# Mutating a minibinder against phosphoribosylglycinamide formyltransferase

The target was phosphoribosylglycinamide formyltransferase from an Acidobacteriota bacterium.

Target sequence: MSKLQKSEEREERVLAKLREICLALPGAREVRTWGHPTFQAGKKSFAVLEQYNGHLCICFKATLALQQLLIEDPRFFKSPYIGHQGWVSLIADRRPNWKEVQRLVRESHSLVSLFKPRSRMA

Starting binder: SPEELDAIGEELAREQDDEDVDAARADQALDYLREAHDRAEANGGRPMTPEEFRARAERLLRELAEQ

In silico complex, binder last:
């Protein structure tokens, strides 16, 4: 089996498990944004499966304080482009700890579900 | 360099903070361009210059803000 086929099979397995976790959450739905599986609650995303610098990554939102704690572990890093908003990327090249992912994704879902931007006053 | 492109992308994403744009959608637009750059390098094509990356990223992010 080629490296490409093995990589695609791993992504499929990770996506299947991520779907189980994400779609069990209130109001969650899956979309594809620029080809990447994305999970949204209302208009806000709370988890993404993407590739970055050759790594399969599960991305989610955290508080800035939690982000700083998580990135002390080399499995996690501050997400590119949007890390300033608390987004974190978890390397999923090897089997993730799914209980850990479930906790982090549930927290991300909670964070984005409580957000009510002031600009929507009209 | 990949680091330079990522720095440009972060700069532009920060400029979108006031636009009520979903952060993950901005991330995905920027990641799409970065993946295209990386494929061009890997396949012996012509990768985007930082200036080309900035111009394309600005266009995509503006389109997101207008939705």
């Amino acid at each position: 089996m080629s490296k490409l086929q093995k990589s695609e099979e791993r992504e499929e397995r990770v996506l299947a498990k991520l779907r189980e976790i994400c779609l069990a959450l209130p109001g969650a739905r899956e979309v594809r944004t620029w080809g990447h599986p994305t999970f949204q609650a209302g208009k806000k995303s709370f988890a993404v499966l993407e590739q970055y610098n050759g790594h399969l990554c599960i991305c989610f939102k955290a508080t800035l304080a939690l982000q700083q704690l998580l990135i002390e572990d080399p499995r996690f890093f501050k997400s590119p482009y949007i890390g300033h908003q608390g987004w974190v990327s978890l390397i999923a090249d090897r089997r993730p700890n799914w209980k850990e992912v479930q906790r982090l994704v549930r927290e991300s879902h909670s964070l984005v579900s409580l957000f009510k931007p002031r600009s929507r006053m009209a | 360099s990949p680091e330079e492109l990522d720095a440009i992308g972060e700069e532009l994403a920060r400029e979108q903070d006031d636009e009520d744009v979903d952060a993950a959608r901005a991330d995905q637009a920027l990641d799409y361009l970065r993946e295209a750059h990386d494929r061009a390098e890997a396949n012996g094509g012509r990768p985007m210059t930082p200036e080309e990356f900035r111009a394309r990223a600005e266009r995509l992010l503006r389109e997101l803000a207008e939705q």

Every structure and outcome here reflects a computed prediction of the interface, and none was measured in a laboratory.

## Asp17Pro and Gln28Lys

The first mutant had proline in place of the binder's Asp17 and lysine in place of its Gln28. From a loop, Asp17 had hydrogen-bonded to target His84 and Gln85, while Gln28, in helix 2, lay against target Thr33, Trp34 and His36.

The modelled interface deteriorated sharply, so the starting binder remained the working design. Lys28 added a salt bridge to target Glu50, but Pro17 held no steady contact. The lost hydrogen bonds may have outweighed the new charge pair.

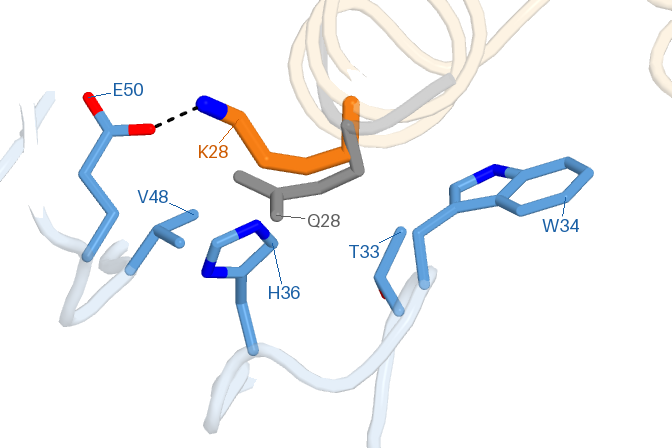
Lysine in place of Gln28 near target Thr33, Trp34, His36 and Glu50, with the old side chain gray, the new one orange and target residues blue. Dashes in these pictures mark polar contacts in a single prediction; the text goes by what most predictions agree on, which may be fewer bonds.

## Gln28His and Ala29Pro

Histidine went in place of Gln28, and proline in place of Ala29, a helix 2 residue resting on target Trp34.

This mutant came out far behind in the prediction, with no reliable placement on the target. Proline lacks a backbone amide hydrogen and may have distorted the helix.

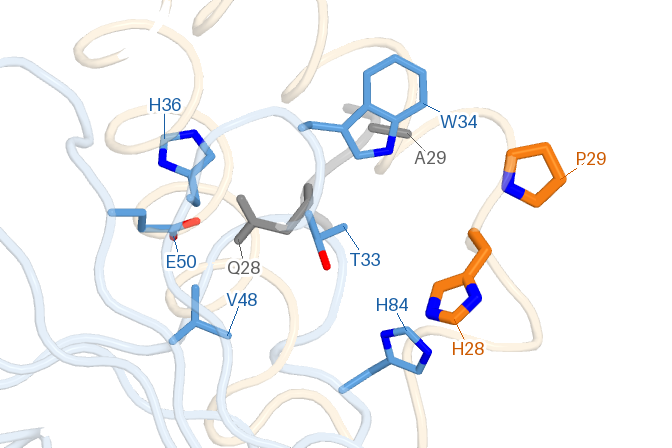
Histidine 28 and proline 29, overlaid on the earlier pose near target Thr33, Trp34 and His36.

## Gly9Ser and Gln28Glu

Serine in place of Gly9, which grazed target Tyr81 from helix 1, was paired with glutamate in place of Gln28, beside target Thr33, Trp34 and His36.

The prediction was much poorer, and the binding mode became uncertain. Repulsion between Glu28 and target Glu50 was one possible cause, though the serine could also have mattered.

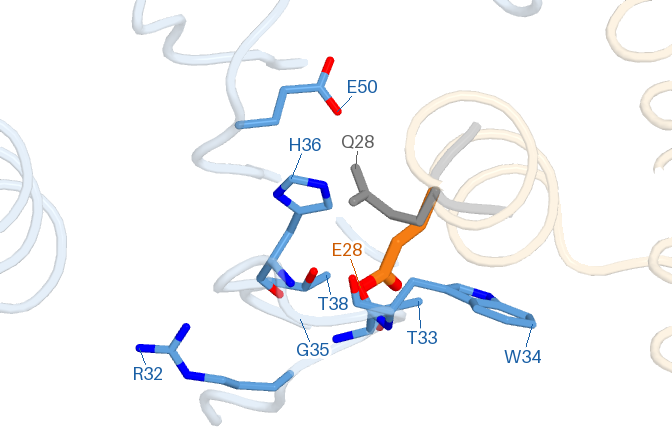
Glutamate in place of Gln28, overlaid on the earlier pose near target Thr33, His36 and Glu50.

## Arg14Glu and Asp31Ser

This mutant carried glutamate in place of Arg14, which leaned from helix 1 onto target His84, and serine in place of Asp31. That helix 2 aspartate had hydrogen-bonded to target His36 while sitting near the like-charged Glu50.

The modelled interface held about level, and the working design stayed. Glu14 still packed on His84, whereas Ser31 only brushed the target. Relief from repulsion may have offset the lost hydrogen bond.

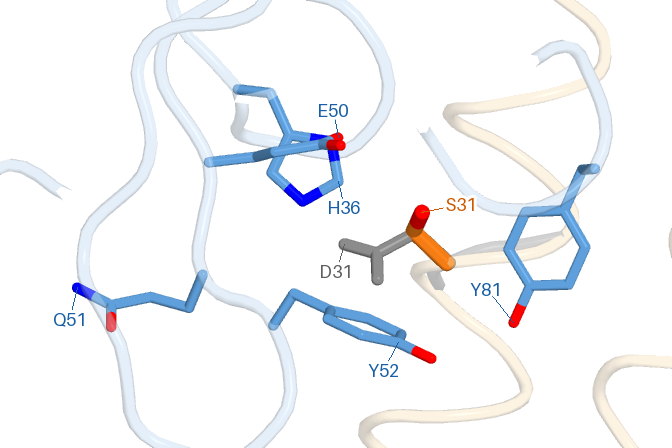
Serine in place of Asp31 near target His36, Glu50, Tyr52 and Tyr81.

## Asp20Leu and Ala29Val

Leucine stood in place of Asp20, a loop residue salt-bridged to target Arg120, and valine in place of Ala29, against target Trp34.

The pair came out behind in the prediction. Leu20 found no lasting partner, and binder Asp17 lost its hydrogen bonds. Val29 still met Trp34, but its branching may have suited the helix poorly. The salt bridge was a weaker explanation, since the previous mutant had lost it without falling behind.

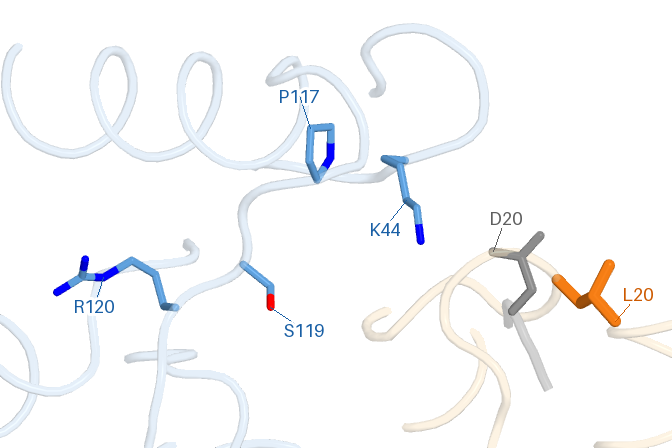
Leucine in place of Asp20 near target Lys44, Pro117 and Arg120.

## Arg14Phe and Asp22Thr

Next came phenylalanine in place of Arg14, against target His84, and threonine in place of Asp22. This loop aspartate had packed on the target's strand residues Lys44 and Ser45, hydrogen-bonding to both the backbone and side chain of Ser45.

The modelled interface deteriorated greatly, leaving no dependable pose. Threonine may have been unable to reproduce the carboxylate's hydrogen bonds, although the phenylalanine's share was unknown.

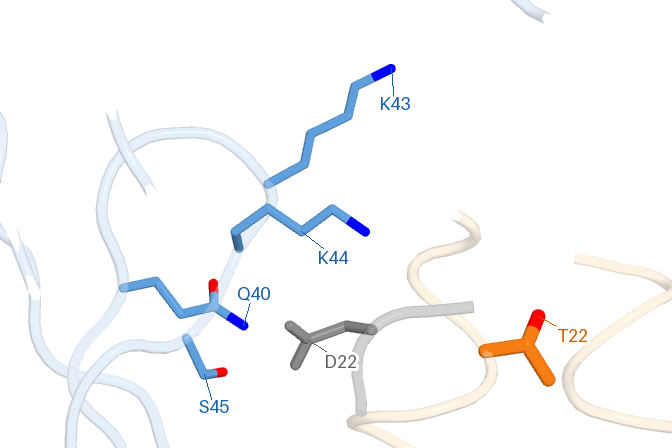
Threonine in place of Asp22, overlaid on the earlier pose near target Lys44 and Ser45.

## Arg25Ala and Ala29Ile

Helix 2 received alanine in place of Arg25, which skimmed target Thr33 and Trp34, and isoleucine in place of Ala29, on Trp34.

In the prediction, this mutant fell far behind. Ile29 kept the Trp34 contact, but distant binder Asp6 lost its hydrogen bonds to target Tyr52 and Tyr81. The added bulk may have shifted the binder.

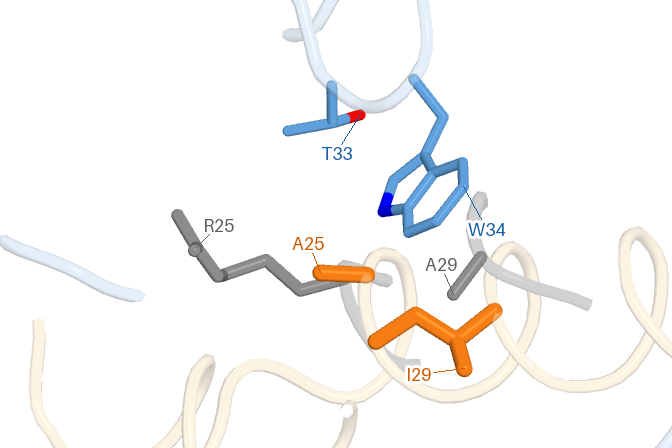
Alanine 25 and isoleucine 29 beside target Thr33 and Trp34.

## Glu10Ala and Gln28His

Alanine in place of Glu10, which packed from helix 1 on target Tyr81, accompanied histidine in place of Gln28, beside target Thr33, Trp34 and His36.

The prediction was essentially unchanged, and neither mutation was kept. Ala10 made only glancing contact, while His28 hydrogen-bonded to target Thr33 and reached Thr38 and Val48. Histidine was thus tolerable here, pointing to Pro29 as the likelier problem in the earlier pairing.

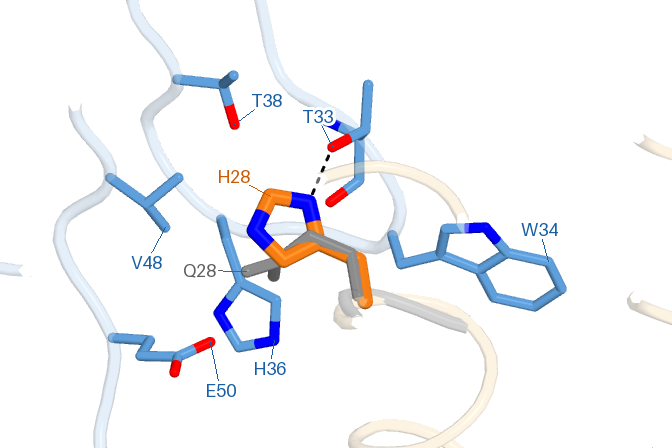
Histidine in place of Gln28 among target Thr33, Trp34, His36, Thr38 and Val48.

## Glu10Tyr and Asp22Leu

Here tyrosine went in place of Glu10, on target Tyr81, and leucine in place of Asp22, the partner of target Ser45.

A steep deterioration followed, with no convincing modelled pose. Leucine's side chain cannot hydrogen-bond, so losing the Ser45 anchor was a plausible cause, as was crowding by the tyrosine.

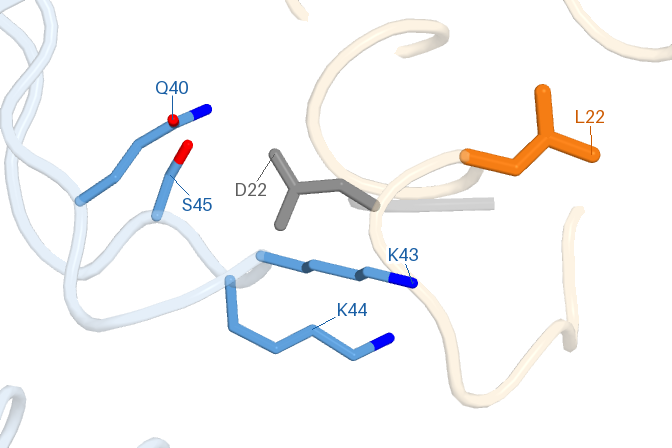
Leucine in place of Asp22, overlaid on the earlier pose near target Lys44 and Ser45.

## Asp27Phe and Gln28Arg

Phenylalanine was put in place of Asp27, which touched target Ile82 from helix 2 and lay near the like-charged Glu50. Arginine in place of Gln28 changed its neighbour, which rested on target Thr33, Trp34 and His36.

The mutant finished far behind in the prediction. Phe27 packed on target Glu50, Pro80, Tyr81 and Ile82, and Arg28 salt-bridged to Glu50, yet binder Asp6 lost its hold on target Tyr52 and Tyr81. The large side chains may have pushed helix 1 out of position.

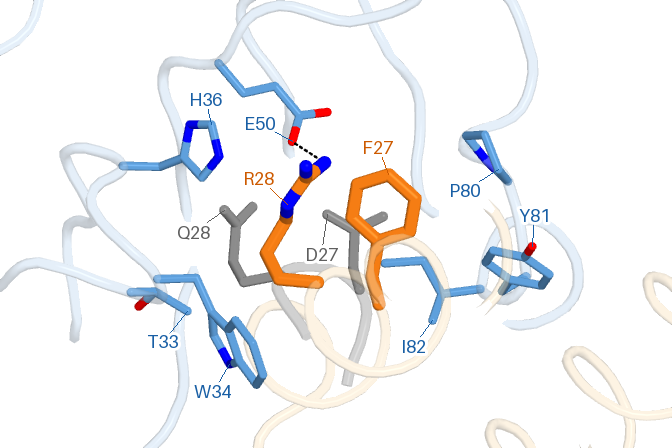
Phenylalanine 27 and arginine 28 near target His36, Glu50, Pro80, Tyr81 and Ile82.

## Arg14Met and Leu30Arg

This mutant combined methionine in place of Arg14, on target His84, with arginine in place of Leu30, which packed from helix 2 against target Tyr81.

The modelled interface deteriorated badly, and the binder's position was unresolved. Putting a charge into a hydrophobic contact was a possible reason.

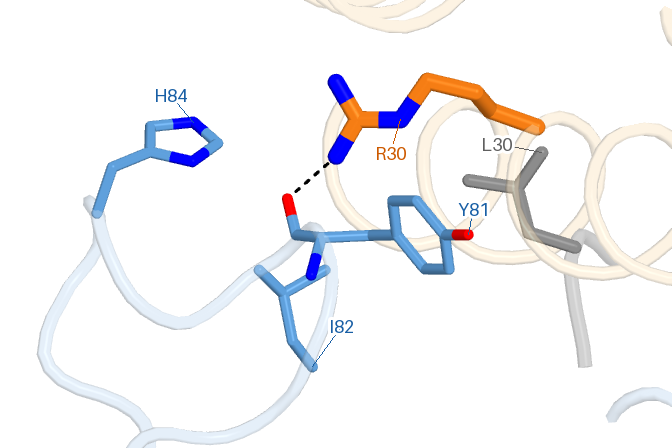
Arginine in place of Leu30 near target Tyr81, Ile82 and His84.

## Gly9Phe and Ala24Tyr

Phenylalanine went in place of Gly9, close to target Tyr81, and tyrosine in place of Ala24, a helix 2 residue against target Trp87.

The result lay far behind in the prediction, without a trustworthy pose. Either site may have lacked room for an aromatic ring.

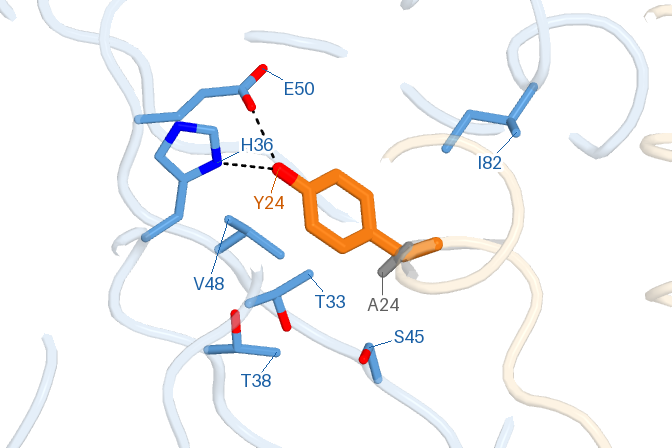
Tyrosine in place of Ala24 near target Thr38, Ser45, Val48 and Ile82.

## Asp17Asn and Tyr32Glu

Asparagine in place of Asp17, the partner of target His84 and Gln85, came with glutamate in place of Tyr32, which lay on target Trp34 from helix 2.

Deterioration in the prediction was severe, and no clear binding mode emerged. Removing the aromatic contact, altering the loop's hydrogen bonding, or both could have been responsible.

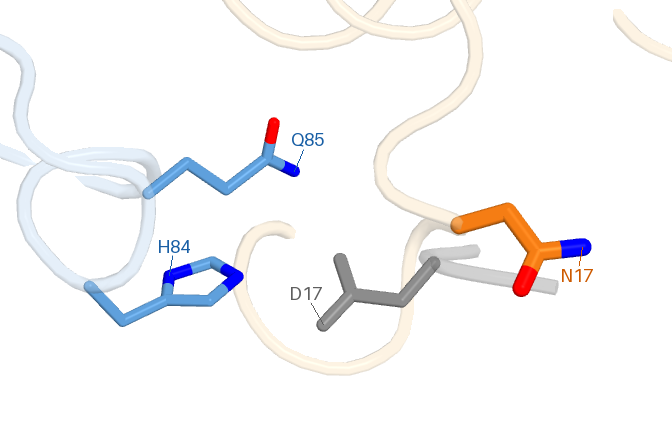
Asparagine in place of Asp17, overlaid on the earlier pose near target His84 and Gln85.

## Arg25Pro and Gln28Asn

The binder received proline in place of Arg25, in light contact with target Thr33 and Trp34, and asparagine in place of Gln28, packed on Thr33, Trp34 and His36.

The modelled interface improved, and this mutant became the working design. Asn28 kept that packing and hydrogen-bonded to target Thr38 and to the backbone and side chain of Thr33. The shorter amide seemed well matched to these threonines. Pro25 only grazed Trp34, but proline is often comfortable in a helix's first turn and may have helped too.

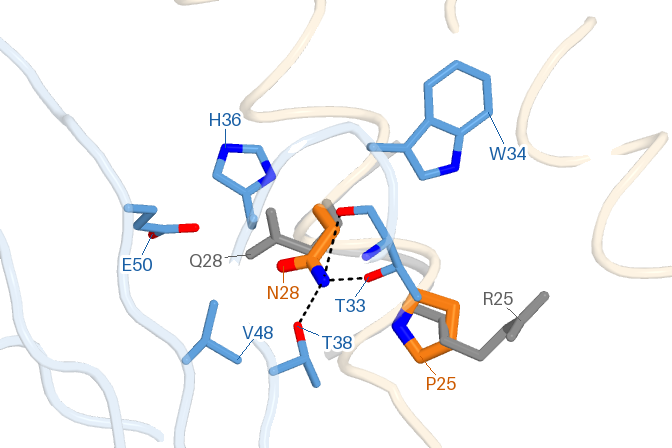
Proline 25 and asparagine 28 near target Thr33, Trp34, His36 and Thr38.

## Asp27Met and Asp31Val

The new working design was given methionine in place of Asp27, which touched target Ile82, and valine in place of Asp31, which hydrogen-bonded to target His36 and packed on His36 and Glu50. Both aspartates lay near the negative charge of Glu50.

This mutant came out ahead in the prediction, and both mutations were carried forward. Met27 packed on target Val48, Cys59, Pro80 and Ile82, and Val31 on His36, Glu50, Tyr52 and Tyr81. Together they probably traded repulsion for hydrophobic contact, with flexible methionine perhaps fitting better than the rigid phenylalanine tried earlier.

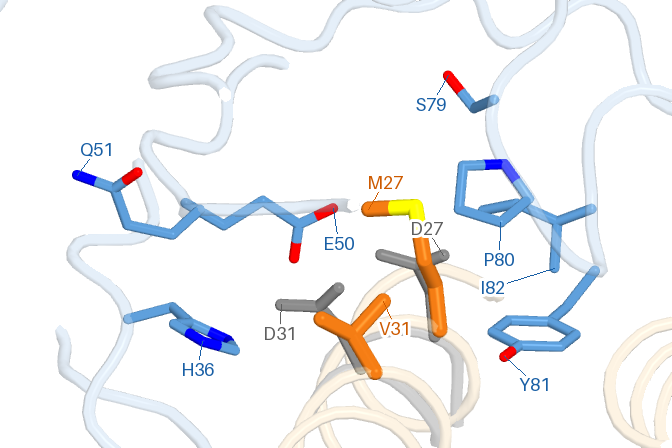
Methionine 27 and valine 31 near target His36, Glu50, Pro80, Tyr81 and Ile82.

## Gly9Ala and Arg14Ala

Alanine went in place of both Gly9, which skimmed target Tyr81, and Arg14, which packed on target His84.

The modelled interface deteriorated markedly relative to the working design. Ala9 now pressed on Tyr81, while Ala14 scarcely reached His84. These modest shifts did not clearly explain so large a drop.

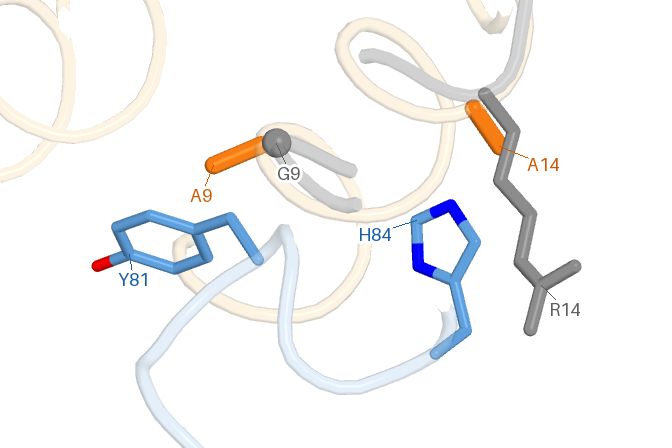
Alanines 9 and 14 beside target Tyr81 and His84.

## Asp22Gln and Leu30Thr

Glutamine stood in place of Asp22, hydrogen-bonded to target Ser45, and threonine in place of Leu30, against target Tyr81.

The mutant trailed the working design by a wide margin in the prediction. Thr30 still touched Tyr81, but Gln22 had no stable contact. Binder Asp20 gained salt bridges to target Lys44 and Lys61, which apparently could not make up for the lost anchor or the smaller side chain at 30.

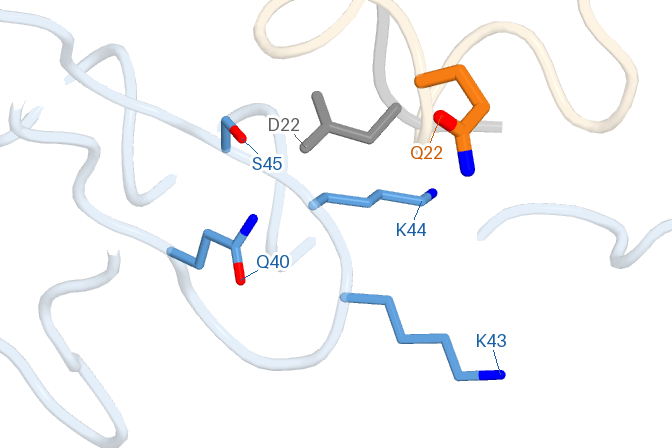
Glutamine in place of Asp22 near target Lys43, Lys44 and Ser45.

## What the predictions favor

The best design carried Pro25, Met27, Asn28 and Val31. It came out far ahead of the starting binder, with a confidently predicted interface.

Final binder: SPEELDAIGEELAREQDDEDVDAAPAMNALVYLREAHDRAEANGGRPMTPEEFRARAERLLRELAEQ

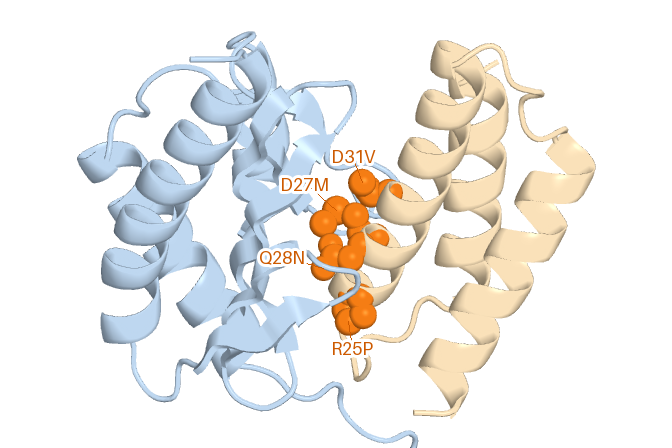
The final complex, with the target pale blue, the binder pale orange and side chains that differ from the start as orange spheres.

Because mutations came in pairs, preferences at single positions remain inferences. In helix 2, the predictions favored a flexible hydrophobic side chain at 27, facing target Val48, Cys59, Pro80 and Ile82, and a compact one at 31, by target His36 and the tyrosines. Position 28 did best with a short, neutral amide bonding to target Thr33 and Thr38, alongside proline at 25.

Around this core, the binder kept Asp22 on target Ser45, Asp17 on His84 and Gln85, and Asp6 on Tyr52 and Tyr81. Its Leu30 covered target Tyr81, while Ala29, Tyr32 and Leu60 packed on Trp34.

The predictions argued against acidic residues near target Glu50, yet lysine or arginine at binder position 28 brought no net gain despite pairing with it. Other things to avoid were larger residues at Gly9, Ala24 or Ala29, and replacements for Asp17, Asp22, Leu30 or Tyr32, since every mutant carrying such a change fell behind.